The target is a CTAG/PCC1 family protein from Candidatus Lokiarchaeota archaeon.

Target sequence: MENQNFFSIESQVVIKFSNPNLCNIAYQSFLPDFNTKLSPRSKITMDKNNSSLIFNINSNDITAFRASINEIINNFRIFDHTLEIYNPM

Starting binder: DTATITATLDVTITIEVEELDDGIYLITITIKGTIYFESSNGNSYIIENTAIIYKYIPGPDDDGELDEEIEEPGDKAPEIVAAFLAFFIDLN

Structure prediction before any mutation:
């Protein structure tokens, strides 16, 4: 497990919503997974502005990075499917 | 109907090599992806992802590695691209 080359990934994922209310609902839905989550191998922060969710990811290896992306994707998929069933208008 | 209506993916990859100090090199790979997503419920989303990969190569143990071309991002880029594609596939 000796790594002779330094490797780092910085990533930003921005999800832009059509309106601030939808963004806020999504933000509340994501909070449990992202508000208190800290990992030594990957750091994810989630911020909200008016109509966007902003995720900043810092990872030291590709596996941790992919896991972080998958977590964002899974939360978004669940949120979008919930909107389709719930139809919050 | 539970399927997404449309999704468009734009991807760009940029590679830079910088000598930071004697025999120390920084390879920076920038991958930008944009997904324009429109759900069947009428909502639209724009999902932007920027990934910057930093790799330090301690010279001078491998003096010829910079001469091997700056195209070695292929060793790491496929997994980053796969992460973007998974984002896209899961939304479709």
């Amino acid at each position: 497990m000796e790594n002779q080359n330094f490797f780092s990934i910085e990533s930003q994922v921005v999800i832009k919503f059509s309106n601030p209310n939808l963004c806020n609902i999504a933000y509340q839905s994501f909070l449990p997974d992202f508000n208190t989550k800290l990992s030594p191998r990957s750091k994810i922060t989630m911020d909200k502005n008016n109509s966007s969710l902003i995720f900043n990811i810092n990872s030291n290896d590709i596996t941790a990075f992919r896991a972080s992306i998958n977590e964002i994707i899974n939360n978004f998929r669940i949120f979008d499917h919930t909107l389709e069933i719930y139809n919050p208008m | 109907d539970t399927a997404t209506i449309t999704a468009t993916l734009d991807v760009t990859i940029t590679i830079e090599v910088e000598e930071l100090d004697d025999g120390i090199y920084l390879i920076t790979i920038t991958i930008k992806g944009t997904i324009y997503f429109e759900s069947s419920n009428g909502n639209s989303y724009i999902i932007e992802n920027t990934a910057i990969i930093y790799k330090y190569i301690p010279g001078p143990d491998d003096d010829g590695e910079l001469d091997e071309e700056i195209e070695e991002p292929g060793d790491k880029a496929p997994e980053i691209v796969a992460a973007f594609l998974a984002f896209f596939i899961d939304l479709n």

All structures and binding outcomes here are computed predictions, not laboratory measurements.

The first variant makes three swaps in the binder: T2H, I46Y and A83N. T2 has no steady contact, strand residue I46 pairs its backbone with target K16 and rests against it, and helix residue A83 grazes target F65, R66, I69 and I73. The model expects binding to hold. The binder docks differently, however, and none of the new residues makes a steady contact, so this says little about what the original pose tolerates. The starting design remains the reference.

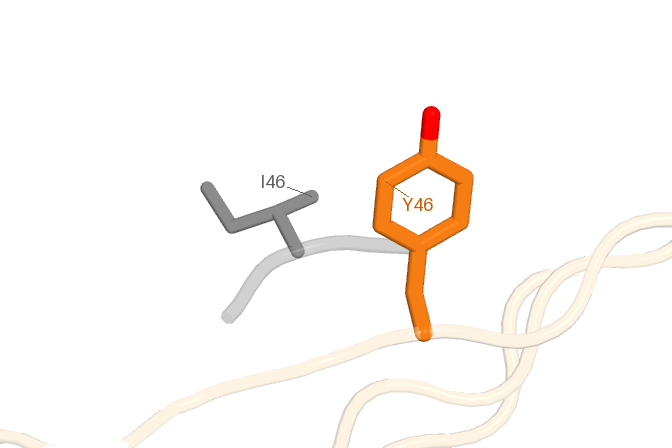
I46Y, with the old binder laid onto the new pose, shows the old side chain in gray and the new in orange, with no target residue (blue in the close-ups) near enough to draw. These views use one predicted model apiece and draw its polar contacts as dashes; the discussion ignores those that don't recur across predictions.

E65Q removes a charge from a binder helix position with no steady target contact. This form is predicted to grip the target about as tightly, and it is set aside. Q65 makes no contact either, which likely explains the indifference, although hydrogen bonds to target E10 and E84 disappear elsewhere.

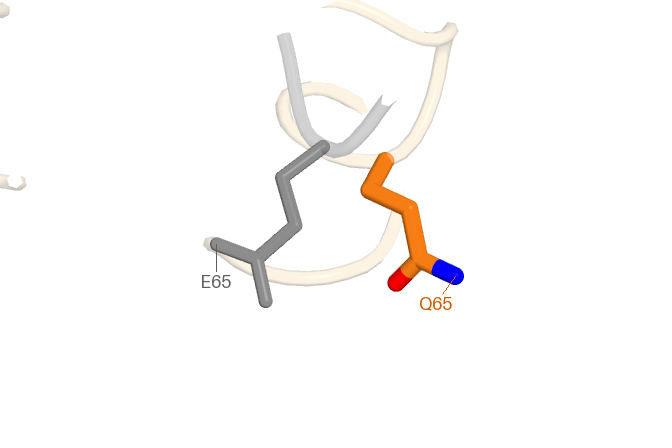
E65Q is shown with no target residue close enough to draw.

F87L changes a binder helix residue that lies against target I73. Compared with the reference, predicted affinity is essentially unchanged, and F87 stays. Leucine reaches both target I69 and I73, suggesting that an aliphatic side chain can serve this greasy patch as well as a ring.

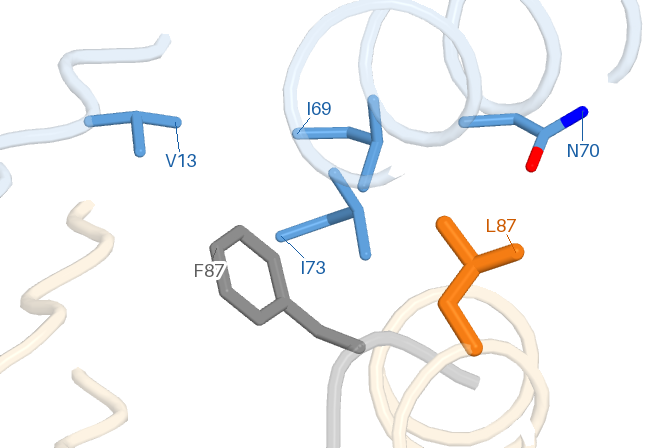
F87L is shown with target V13, I69, N70 and I73.

D90I, further along the helix, replaces an aspartate that leans on target I73 and R77. The modelled interface is plausibly more stable, and this variant becomes the reference. I90 rests on target R77. Since it gains no partner here, the benefit may come from removing a charge, which is costly to bury, from the edge of a hydrophobic surface.

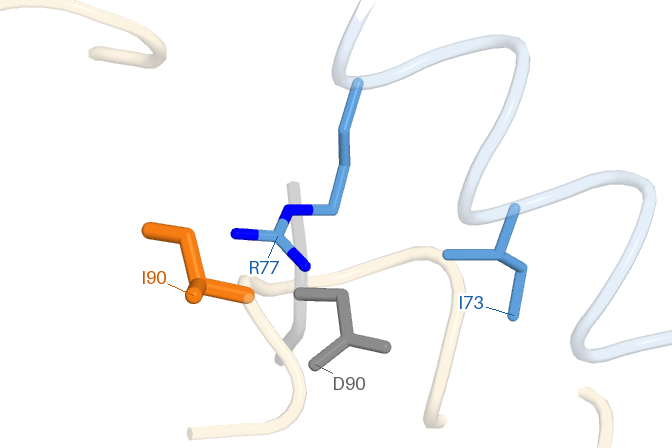
D90I is shown with target I73 and R77.

Next come A3L and I53L together. Binder A3, in a loop, just brushes target E84, while strand residue I53 sits against target F7. The model expects binding to stay level, so neither is kept. L3 has no steady contact and L53 still meets F7, so the hydrophobic pairing seems not to depend on exact shape.

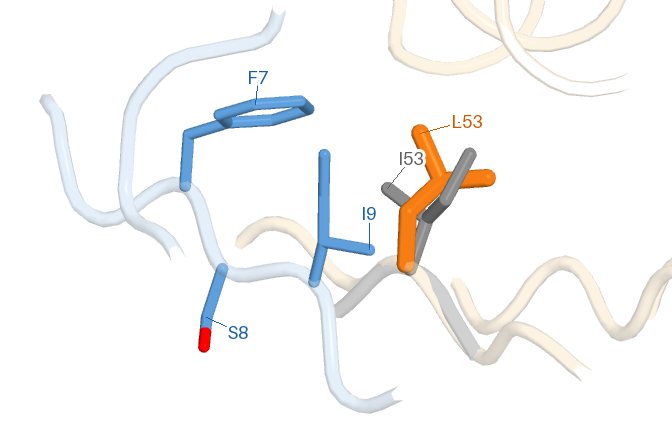
I53L is shown with target F7, S8 and I9.

A3V and I53V revisit those positions, joined by E79S at a binder helix residue that contacts target I62. This form is predicted to hold the target just as tightly, and the reference stands. V3 makes no steady contact, V53 touches target F7 and I9, S79 only skims I62, and binder A83 picks up target R66. Position 53 again appears content with another aliphatic residue.

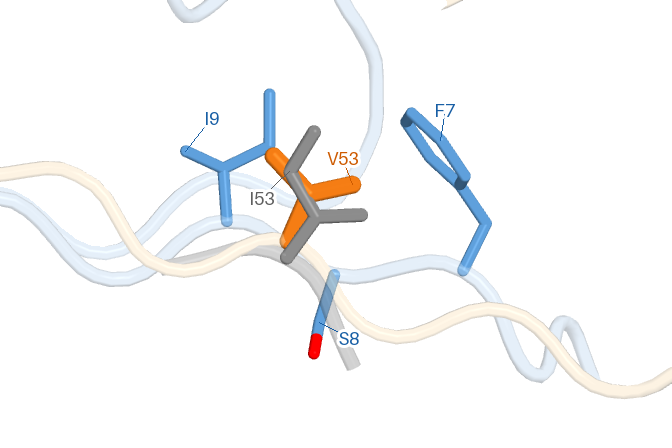
I53V is shown with target F7, S8 and I9.

I46F and F87Y alter the binder's contact with target K16 and its packing against target I69 and I73, respectively. Relative to the reference, the variant shows a large loss of predicted affinity and is dropped. The model cannot place it with confidence. A hydroxyl may be unwelcome among the target's isoleucines, or a ring may disturb the pairing strand, but the two effects cannot be separated.

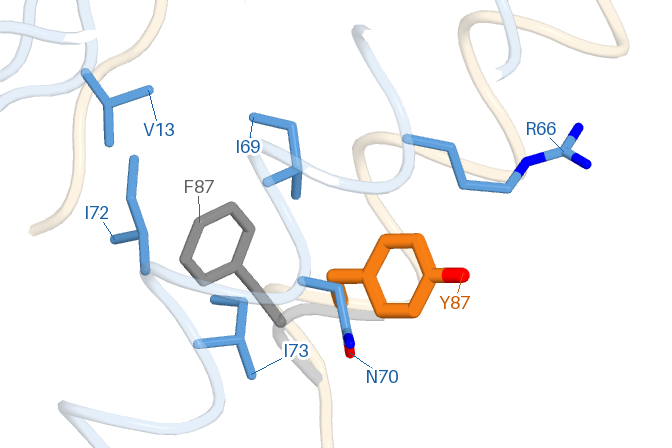
F87Y is shown with target V13, I69, I72 and I73 among its neighbours.

Y45F removes the hydroxyl from a binder strand residue that nestles against target F17 and F76 and hydrogen-bonds to target D80. The computed interface is plausibly less stable, so tyrosine stays. F45 keeps both aromatic partners and adds target L22 and F79, but the bond to D80 is gone, as are those from binder S39 and N41 to the same aspartate. Extra hydrophobic contact apparently does not repay the lost polar anchoring.

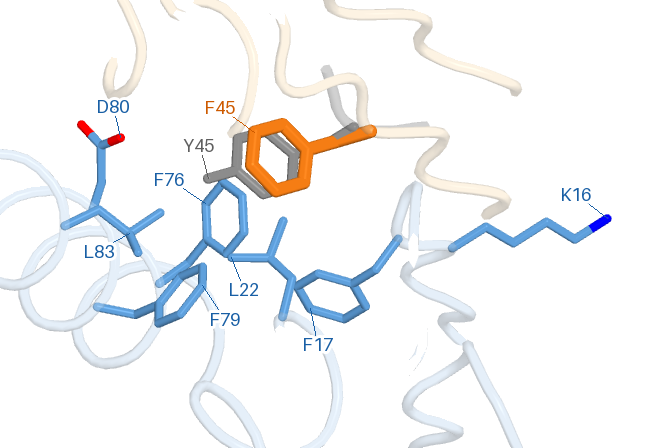
Y45F is shown with target F17, L22, F76, F79 and D80.

Y45E changes that same tyrosine, alongside Y56T at a binder strand residue that lightly touches target N5 and F6 in the reference. The model expects binding to fall sharply, and both swaps are discarded. No reliable pose emerges. Glutamate would strip the ring from the target's phenylalanines and bring a negative charge toward D80, a reasonable explanation, though Y56T may contribute.

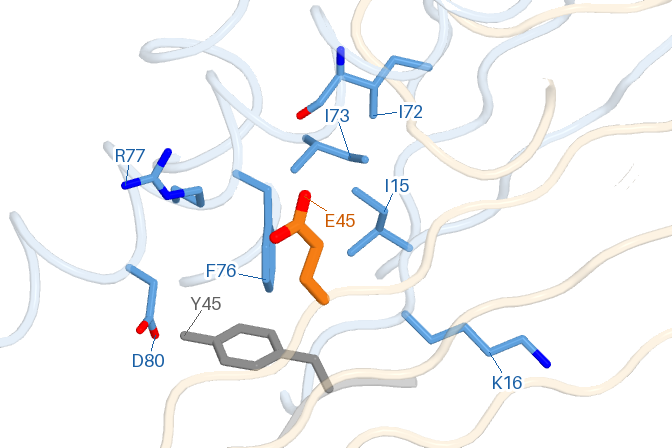
Y45E, laid onto the reference's pose, is shown with target I15, F76, R77 and D80 among its neighbours.

The following variant combines P58M, where the binder has no steady contact, with F87K, at the residue covering target I69 and I73. This form is predicted to grip far less tightly and is not kept. Its placement is again uncertain. A lysine charge in the hydrophobic patch that accepted leucine is the likelier cause, but it is not tested alone.

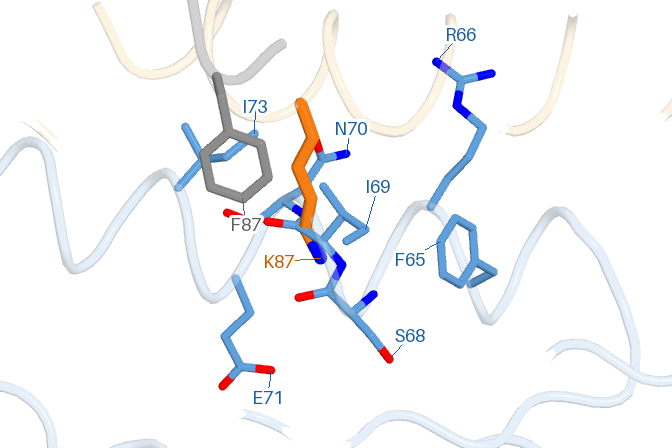
F87K, laid onto the reference's pose, is shown with target F65, R66, I69 and I73 among its neighbours.

N41R, Y54R and P73L arrive together. Binder loop residue N41 hydrogen-bonds to target D80 and touches E84. Strand residue Y54 pairs its backbone with target S8 and lies over S8 and E10, while helix residue P73 has no steady contact. Against the reference, the variant shows a large gain in predicted affinity, and all three swaps carry forward.

R54 keeps the backbone pairing and forms a salt bridge with target E10, L73 packs against target F7, and R41 has no steady partner. Binder I90 also reaches target F76, while binder F37 leaves it. The new charge pair and the added cover on F7 are both plausible contributors, but no single swap can be credited.

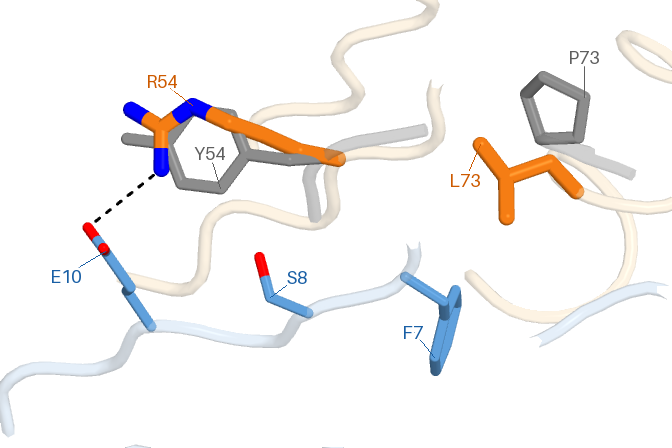
Y54R and P73L are shown with target F7, S8 and E10.

N43R and P58R sit at opposite ends of the binder's pairing strand, where N43 grazes target D80 and L83 and P58 grazes target F6. The modelled interface is plausibly more stable, making this the new reference. R43 forms salt bridges with target D80 and E84, R58 forms one with target E2, and binder L91 settles against target F76. Both arginines meet acidic residues, so charge complementarity probably helps, though their shares are unknown.

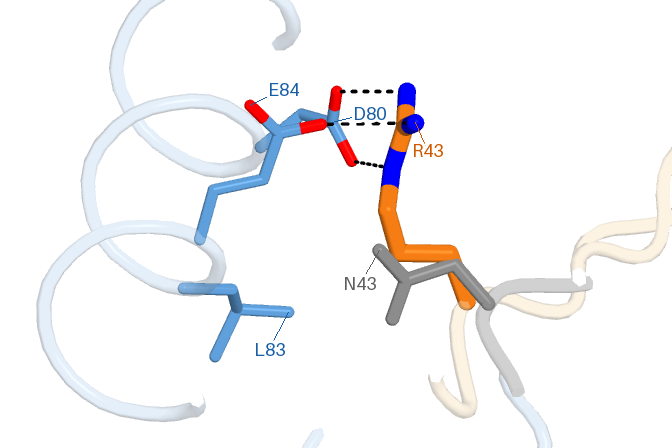
N43R is shown with target D80, L83 and E84.

A82E and L91D add two acids to the binder helix. A82 has no steady contact, and L91 rests on target F76. The model expects binding to fall, and the pair is rejected. E82 forms a salt bridge with target R66, but D91 touches nothing steadily, and binder I47 and F87 also lose F76. Uncovering that ring may cost more than the salt bridge returns.

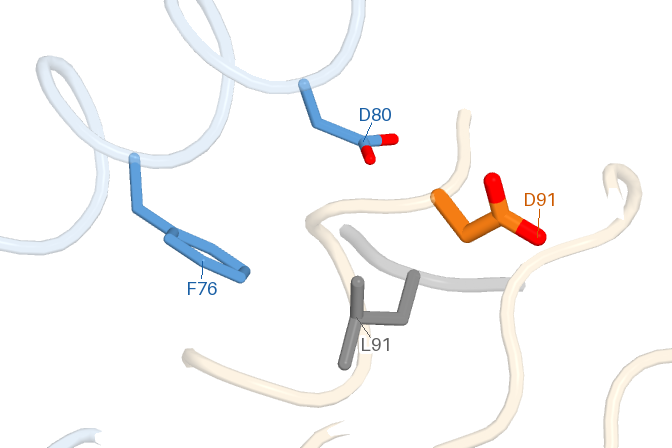
L91D is shown with target F76 and D80.

K76D reverses the charge of a binder helix residue that lies along target F7. This form is predicted to bind much less tightly, so K76 stays. D76 only brushes target F7 and I62, and more distant packing by binder R43, Y45 and I47 is partly lost. Lysine's long carbon chain and positive tip suit an aromatic ring, and a short acid probably offers neither benefit.

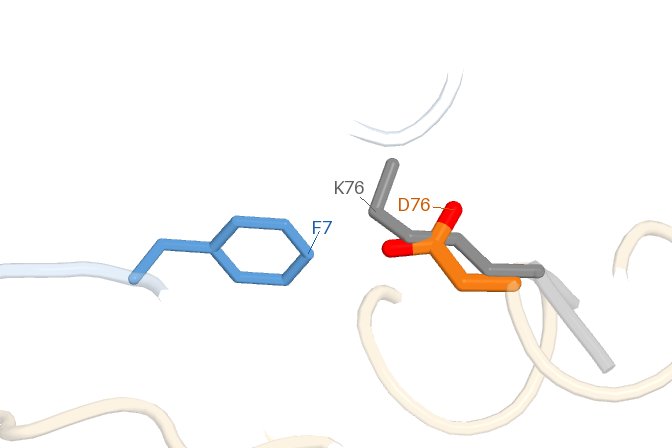
K76D is shown with target F7.

A82E now appears alone, at the binder alanine with no steady contact. Compared with the reference, predicted affinity is about the same, and the swap is not adopted. The salt bridge to target R66 forms again, perhaps too exposed to water to add much. This points to L91D as the source of the pair's earlier loss.

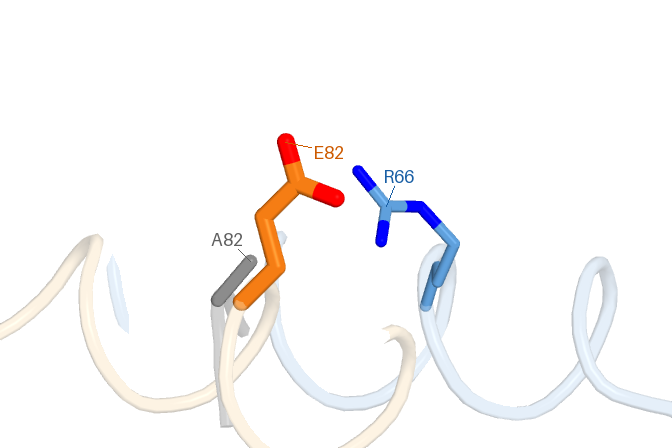
A82E is shown with target R66.

Y56I is paired with L91D. Binder Y56 makes backbone and side-chain contact with target F6, and L91 covers target F76. The computed interface is plausibly less stable, and the reference stands. I56 preserves both contacts with F6, whereas D91 leaves F76 and sits near the like charge of target D80. Binder I47 again loses F76. L91D is the likelier cause, consistent with its previous appearance.

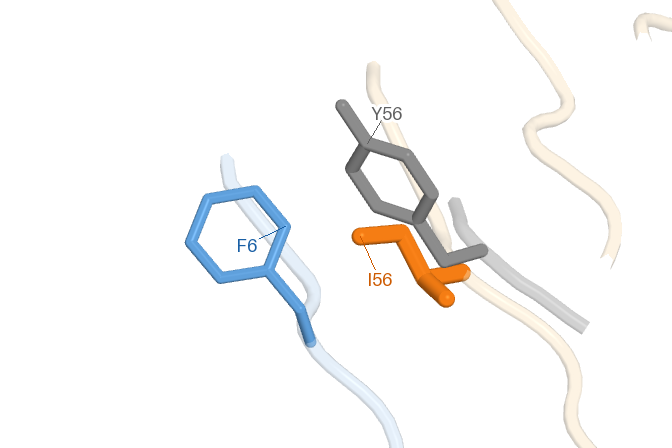
Y56I is shown with target F6.

The best design overall carries N41R, N43R, Y54R, P58R, P73L and D90I. It is predicted to bind far better than the starting design, with a confidently modelled interface.

Final binder: DTATITATLDVTITIEVEELDDGIYLITITIKGTIYFESSRGRSYIIENTAIIRKYIRGPDDDGELDEEIEELGDKAPEIVAAFLAFFIILN

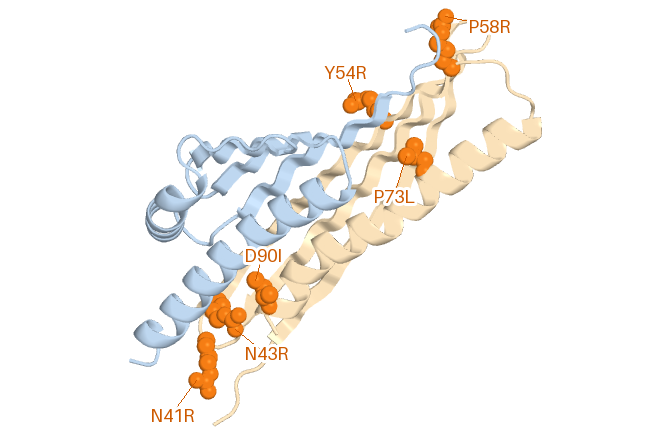
The final complex shows the target in pale blue and the binder in pale orange, with side chains that differ from the start as orange spheres.

The predictions favor a binder whose strand, from position 46 to 56, pairs backbone to backbone with target F6 through K16, while a helix covers the neighbouring hydrophobic surface. Target F76 is central, contacted by binder Y45, I47, F87, I90 and L91. Position 45 prefers tyrosine, supplying both a ring and a hydrogen bond to target D80, and positions 87, 90 and 91 suit nonpolar side chains. Around target F7, the favored set is an aliphatic residue at 53, leucine at 73 and lysine at 76. At the rim, arginines at 43, 54 and 58 match target D80 and E84, E10, and E2, respectively, although each arrived with other swaps.

The predictions argue against removing the hydroxyl at 45 or placing aspartate at 76 or 91. On less direct evidence, they also discourage glutamate at 45, polar groups at 87 and aromatic rings at 46. An added salt bridge, as at 82, need not improve predicted binding, and it does not appear to make up for uncovering the target's hydrophobic residues.